# Mutating a minibinder against a YbaB/EbfC family protein

The target is a YbaB/EbfC family nucleoid-associated protein from Asanoa.

Target sequence: MHDFIERFLETSEQHYRSDVGPERLRAAAVEFQAGLQELMNRTVTATDASGYVEATVSLGGKLVRTYVSPHALRDLTAVDLAAVCVEAIAAARASAAETFQASVGDFPSRFADLDPADLIRRSKV

Starting binder: SLPPVILIDKNGEEIRARIVSVSDPDDPDPTVTLEDVETGEEYTVGPEIEVRLDEDGNPIFIFHLV

Folding the sequences together gives this model.
Amino acid sequence: MHDFIERFLETSEQHYRSDVGPERLRAAAVEFQAGLQELMNRTVTATDASGYVEATVSLGGKLVRTYVSPHALRDLTAVDLAAVCVEAIAAARASAAETFQASVGDFPSRFADLDPADLIRRSKV
Amino acid sequence: SLPPVILIDKNGEEIRARIVSVSDPDDPDPTVTLEDVETGEEYTVGPEIEVRLDEDGNPIFIFHLV
């Protein structure tokens, strides 16, 4: 788990226990969103099984780039070319999902429960 | 045969095209010849292909005029 995630979780707990004020929580939330955005902009690359297509996707799921071998254009029918493209993109997206999950651990579930705006709202008491 | 493709010109304009030939892939500078489906004009481009997915998840093949 990345340290920006651990710092946000720690600050959120401290704020819940009234150990830090709302400005510290807001600063931690800004830092967390910046770190999460940087993480989601990282990329991974994968290919189809035969190596005809290389797909690069962001951890956020965006298809960033593809490379199709000229051999694929000569060797494959339209149906087969589409199939290897879909295979490469699916492989890249699976790798991205695995990498993202490894980076955040169980946080996606807990993040739905630990909305930074909600935590800041509770700190106004 | 090969699917229809999009050619993006130097101005960013999209041209509907088809692949009419592919050079020997083992050439040091392989090329692809495209034909505008409306005008018949031919273009020669490199082999680099951008792929986008349509709303059904099907690939759309895009070449860029250099």

All structures and binding effects described here are computed predictions, not measurements.

## Methionine in place of Pro3, glycine in place of Glu48

The binder's Pro3, in a loop, rests against the target's helical Ala78 and Leu81, while Glu48, in another loop, has no steady contact. In prediction, this variant looks like a better binder than the starting design and becomes the reference, the design that subsequent mutations build on.

Met3 keeps the same partners, and the binder's Leu53 gains contact with target Leu63. Methionine may fit the nonpolar surface better, or glycine may let its loop relax.

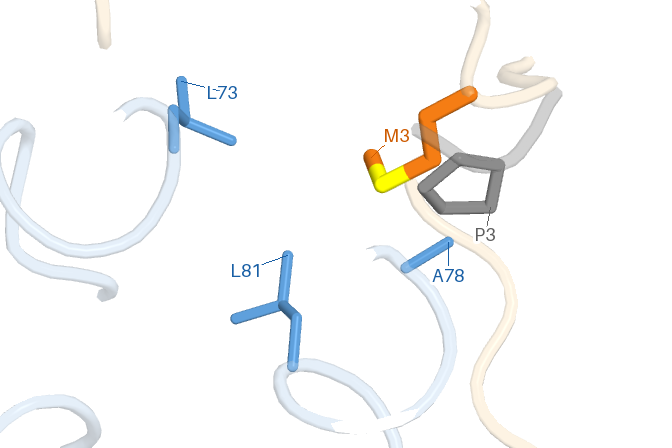
Methionine in place of Pro3 near target Leu73, Ala78 and Leu81, with the old side chain gray, the new one orange and target residues blue. Dashes in these pictures mark polar contacts in a single prediction; only those that persist from model to model count as bonds in the text.

## Arginine in place of Ile49, glutamate in place of Pro59

Loop residue Ile49 touches the target's Val68 and Leu73, and strand residue Pro59 meets its Ala82, Cys85 and Val86. The predicted effect on binding is strongly unfavorable.

No reliable bound structure emerges. Both mutations bring charge to nonpolar surfaces, where shedding water is probably costly.

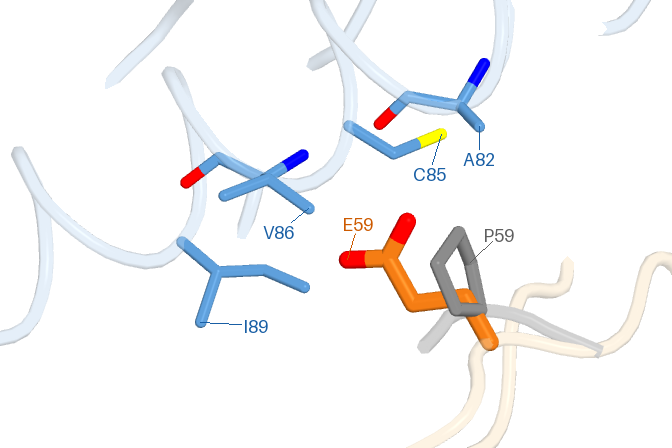
Glutamate in place of Pro59, overlaid on the reference pose beside target Ala82, Cys85, Val86 and Ile89.

## Tyrosine in place of Met3, threonine in place of Asp26

Met3 lies against target Ala78 and Leu81, while loop residue Asp26 hydrogen-bonds to target His71. The binder with these mutations is predicted to underperform the reference badly.

Its placement is uncertain. Tyrosine could crowd the helix, or threonine could lose the hydrogen bond.

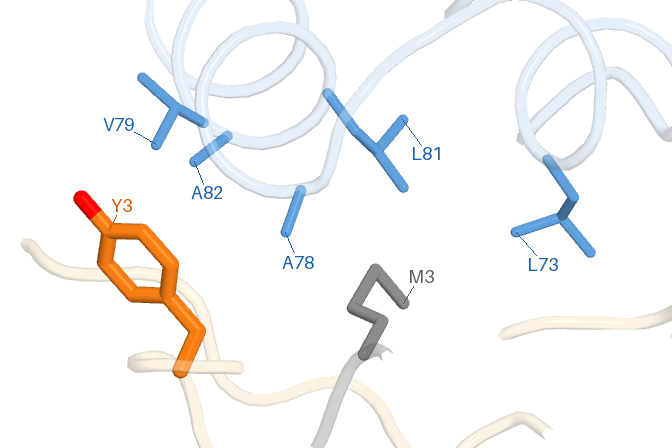
Tyrosine in place of Met3, overlaid on the reference pose beside target Leu73, Ala78, Val79, Leu81 and Ala82.

## Leucine in place of Pro25, threonine in place of Leu53

Pro25, in a loop, nestles against target Pro70, His71 and Arg74; Leu53, on a strand, reaches target Leu63 and Ile89. The modelled affinity of this variant trails far behind that of the reference.

There is no dependable complex to inspect, but small, polar threonine seems a poor partner for two hydrophobic side chains.

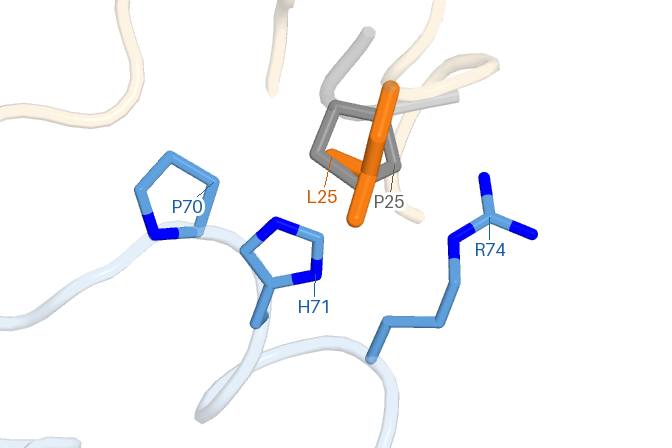
Leucine in place of Pro25, with target Pro70, His71 and Arg74.

## Leucine in place of Asp26, histidine in place of Phe61

Asp26 bonds to target His71, and strand residue Phe61 covers target Leu81 and Cys85. The computed result is much weaker binding.

The variant finds no convincing position. Leucine's side chain cannot hydrogen-bond and histidine is more polar than phenylalanine, so either could be responsible.

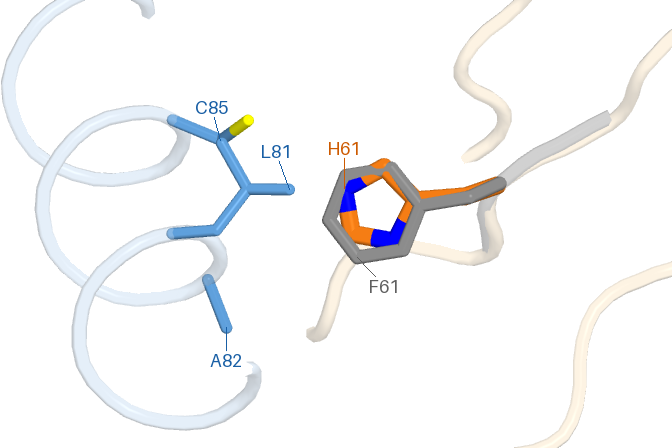
Histidine in place of Phe61, overlaid on the reference pose beside target Leu81, Ala82 and Cys85.

## Glutamate in place of Lys10

The binder's Lys10 sits in a loop with no lasting target contact. Once glutamate is in the sequence, affinity is expected to be about unchanged, and the reference keeps lysine.

Glu10 finds no partner either, which probably explains why reversing the charge matters so little.

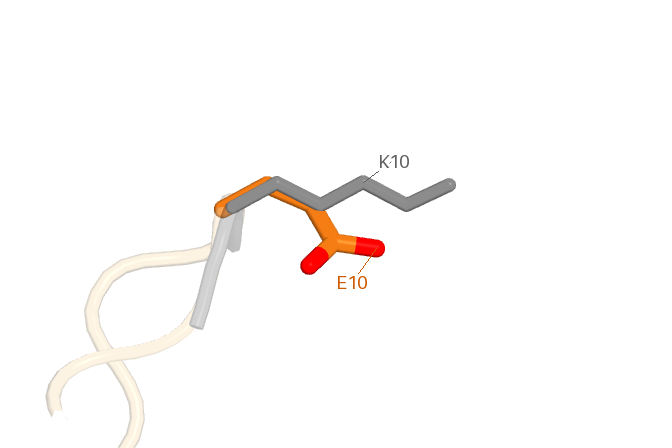
Glutamate in place of Lys10, with no target residue close enough to draw.

## Isoleucine in place of Leu53, histidine in place of Phe61

Leu53 contacts target Leu63 and Ile89, and Phe61 contacts target Leu81 and Cys85. In prediction, this variant looks like a far worse binder than the reference.

Its bound arrangement is unresolved. Both His61 variants fare badly, suggesting that polarity is unwelcome there, though neither tests histidine alone.

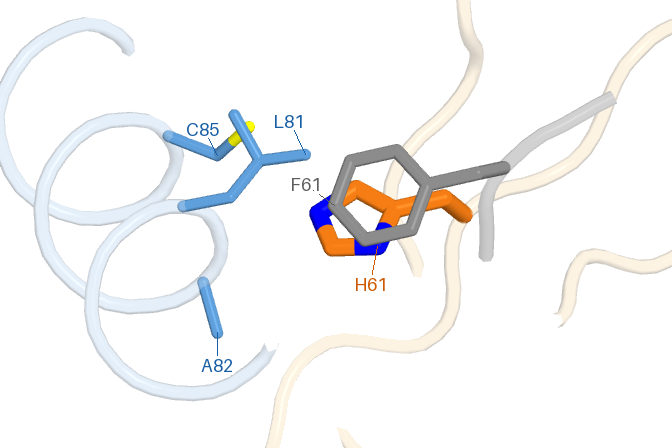
Histidine in place of Phe61, with target Leu81, Ala82 and Cys85.

## Tyrosine in place of Pro30, leucine in place of Phe61

Loop residue Pro30 has no steady contact in the reference, whereas Phe61 leans on target Leu81 and Cys85. The predicted effect on binding is favorable, and both mutations join the reference.

Tyr30 settles against target Pro70, while Leu61 only grazes target Val68, Leu73 and Leu81. The binder's Val32 gains target Leu73, its Val51 gains Cys85, and its Met3 trades Ala78 for Ala82. Aromatic rings stack well on proline, making tyrosine a plausible contributor, though the smaller leucine may also let the interface resettle.

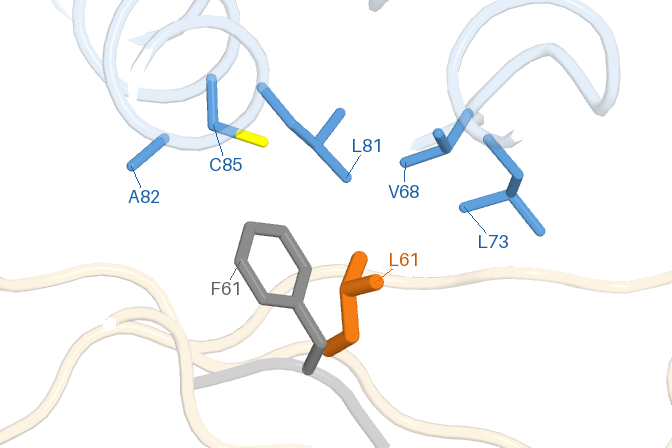
Leucine in place of Phe61, with target Val68, Leu73, Leu81, Ala82 and Cys85.

## Serine in place of Tyr30

This mutation removes the ring that lies against target Pro70. The binder with serine is predicted to underperform the reference by a wide margin.

Ser30 scarcely reaches Pro70, and the binder's Ile19 and Val32 both lose target Leu73. This single mutation shows that tyrosine matters here, probably because its broad surface helps seat the binder.

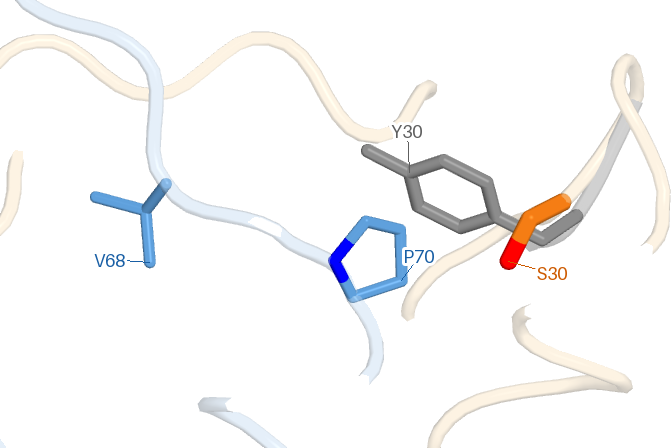
Serine in place of Tyr30, with target Val68 and Pro70.

## Lysine in place of Asp26, methionine in place of Pro59

Asp26 pairs with target His71, and Pro59 fits against target Ala82, Cys85 and Val86. The modelled affinity conferred by this pair falls far short of the reference's.

No trustworthy pose results. Lysine may suit histidine less well than an acid does, or methionine may be too long to sit against the helix.

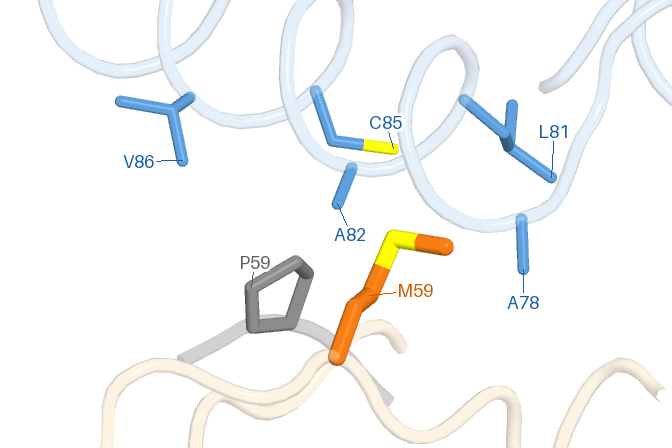
Methionine in place of Pro59, with target Ala78, Leu81, Ala82, Cys85 and Val86.

## Proline in place of Leu2, alanine in place of Tyr30

Leu2, in the binder's opening loop, only brushes target Ala78, while Tyr30 covers target Pro70. Computation gives much weaker binding for this pair.

Pro2 remains marginal and Ala30 still meets Pro70, but the binder's Ile19 and Val32 again let go of target Leu73. The resemblance to the serine variant points to the missing ring.

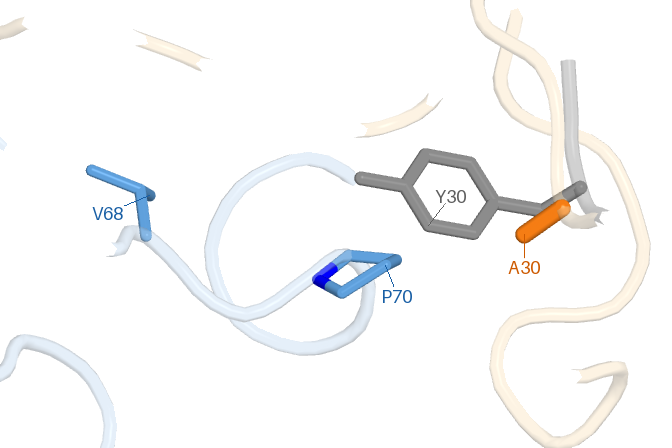
Alanine in place of Tyr30, with target Val68 and Pro70.

## Glutamate in place of Asp26, threonine in place of Tyr30

Asp26 and Tyr30 engage the target's adjacent His71 and Pro70, respectively. With both mutations in the sequence, affinity is expected to be much lower.

Glu26 touches His71 without the hydrogen bond, Thr30 touches Pro70, and the same two contacts with target Leu73 disappear. The longer acid, the lost ring or both could be to blame.

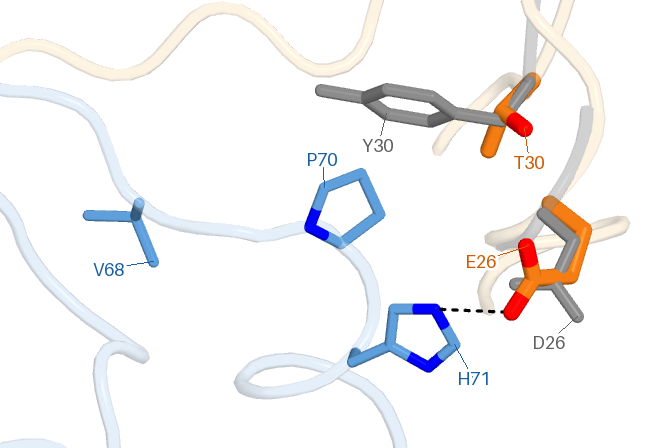
Glutamate in place of Asp26 and threonine in place of Tyr30, with target Val68, Pro70 and His71.

## Alanine in place of Pro25, valine in place of Leu53

In the current reference, Pro25 contacts target Pro70, His71 and Arg74, and Leu53 contacts target Ile89. The variant looks like neither a better nor a worse binder in prediction, so the reference stands.

Ala25 gives up Arg74, and Val53 just skims target Leu63 and Ile89. Smaller nonpolar side chains seem tolerable at both positions.

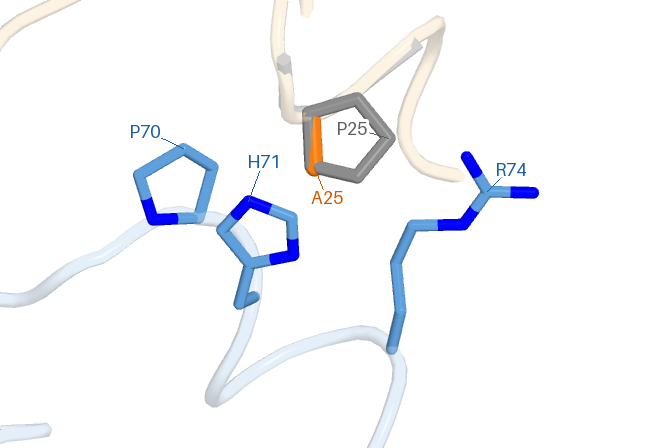
Alanine in place of Pro25, with target Pro70, His71 and Arg74.

## Tyrosine in place of Pro25, methionine in place of Leu61

Pro25 sits against target Pro70, His71 and Arg74, while Leu61 lightly touches target Val68, Leu73 and Leu81. The predicted effect on binding is roughly neutral, and neither mutation is kept.

Tyr25 adds target Leu73 and a backbone hydrogen bond to His71. Met61 presses on Leu73 and Leu81, while the binder's Val32 loses Leu73. The added contacts bring no evident benefit.

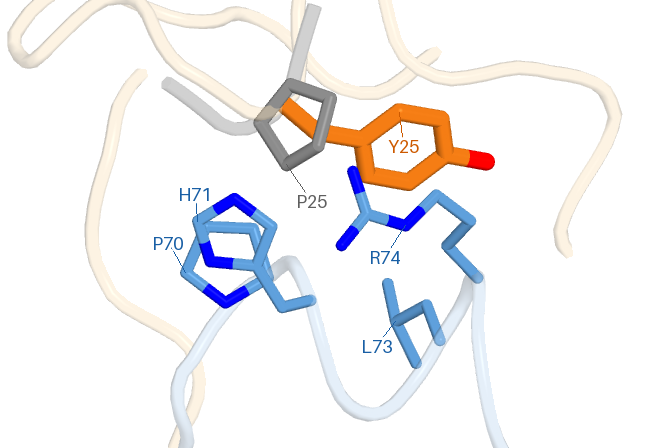
Tyrosine in place of Pro25, with target Pro70, His71, Leu73 and Arg74.

## Alanine in place of Pro25

Here Pro25, the neighbor of target Pro70, His71 and Arg74, changes alone. The binder with alanine is predicted to roughly match the reference, which keeps proline.

Ala25 retains Pro70 and His71, suggesting that this position's contact with Arg74 is dispensable.

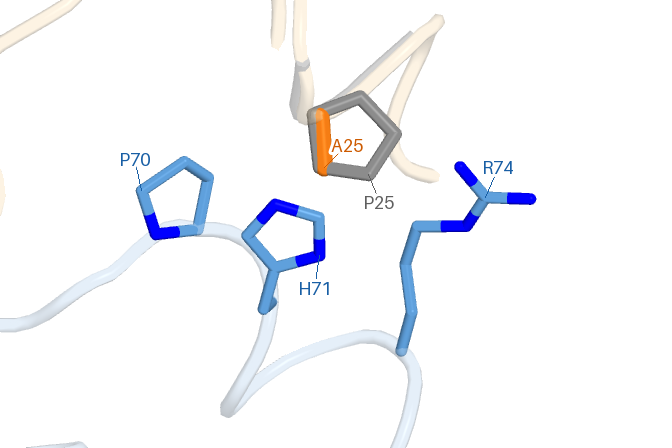
Alanine in place of Pro25, beside target Pro70, His71 and Arg74.

## Proline in place of Ile49

Ile49 touches target Val68, Pro70 and Leu73, and its backbone hydrogen-bonds to that of Val68. The modelled affinity conferred by proline exceeds the reference's, making this variant the new reference.

Pro49 keeps only Leu73 and loses the hydrogen bond. The binder's Tyr30 gains Leu73, but its Ile19 and Val32 lose that partner, and its Val51 loses target Cys85. These contacts do not explain the improvement; proline may stiffen the loop in a useful shape.

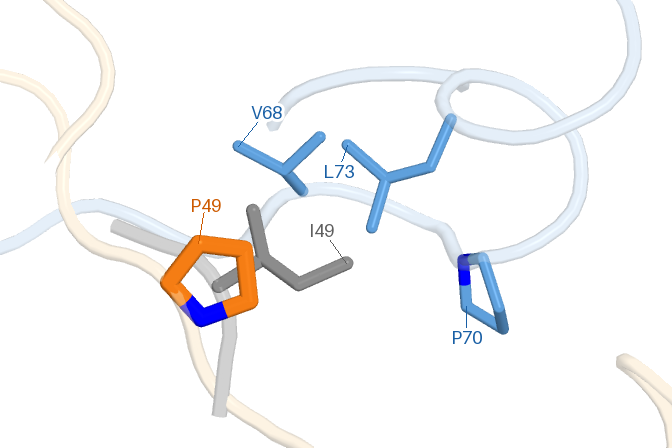
Proline in place of Ile49, with target Val68, Pro70 and Leu73.

## Proline in place of Met3, alanine in place of Pro59

Met3 now meets target Leu81, Ala82 and Cys85, and Pro59 meets target Ala82, Cys85 and Val86. Computed binding is essentially unaltered, so the reference stays.

Pro3 shifts to target Ala78, Val79 and Ala82, and Ala59 retains only Ala82. The binder's Pro49, Val51 and Leu61 gain target Val68, Cys85 and Leu81, respectively, while its Leu53 loses Leu63. The gains and losses may cancel.

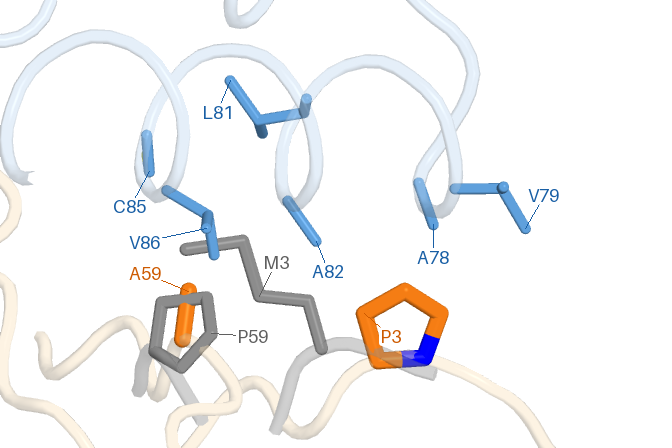
Proline in place of Met3 and alanine in place of Pro59, with target Ala78, Val79, Leu81, Ala82, Cys85 and Val86.

## What this target wants from a binder

The best design carries Met3, Tyr30, Gly48, Pro49 and Leu61. It has a confidently modelled interface and is predicted to bind far better than the starting binder.

Final sequence: SLMPVILIDKNGEEIRARIVSVSDPDDPDYTVTLEDVETGEEYTVGPGPEVRLDEDGNPILIFHLV

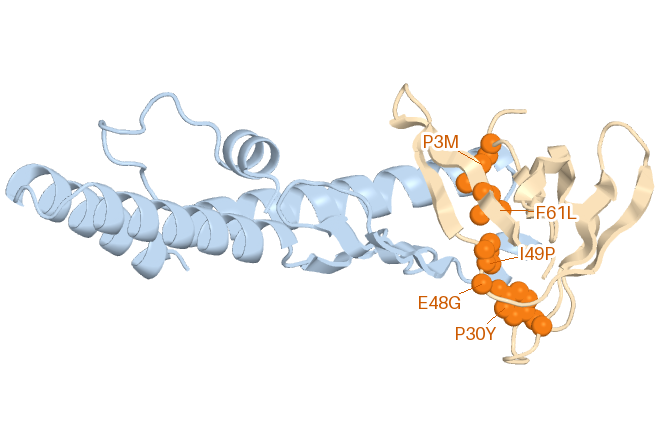
The final complex, with the target pale blue, the binder pale orange and side chains that differ from the start as orange spheres.

The predictions favor a largely nonpolar interface. Around the target's Pro70 to Arg74, the clearest preference is for tyrosine at binder position 30, supported by Val22, Phe63 and a proline at 49. Asp26 supplies a hydrogen bond to target His71 and seems worth keeping, although it is never mutated alone. Position 25 is more forgiving, accepting alanine and, in a paired mutation, tyrosine.

Along the target helix bearing Leu81 to Ile89, the predictions favor methionine or proline at binder position 3, a compact residue at 59, and hydrophobic side chains at 53 and 61. The binder's Val51 adds a backbone hydrogen bond to Thr66 on the target's strand.

They argue most directly against shrinking Tyr30. With less certainty, because the evidence comes from paired mutations, they also discourage charge at 49 or 59, bulk at 59, and polar side chains at 53 or 61.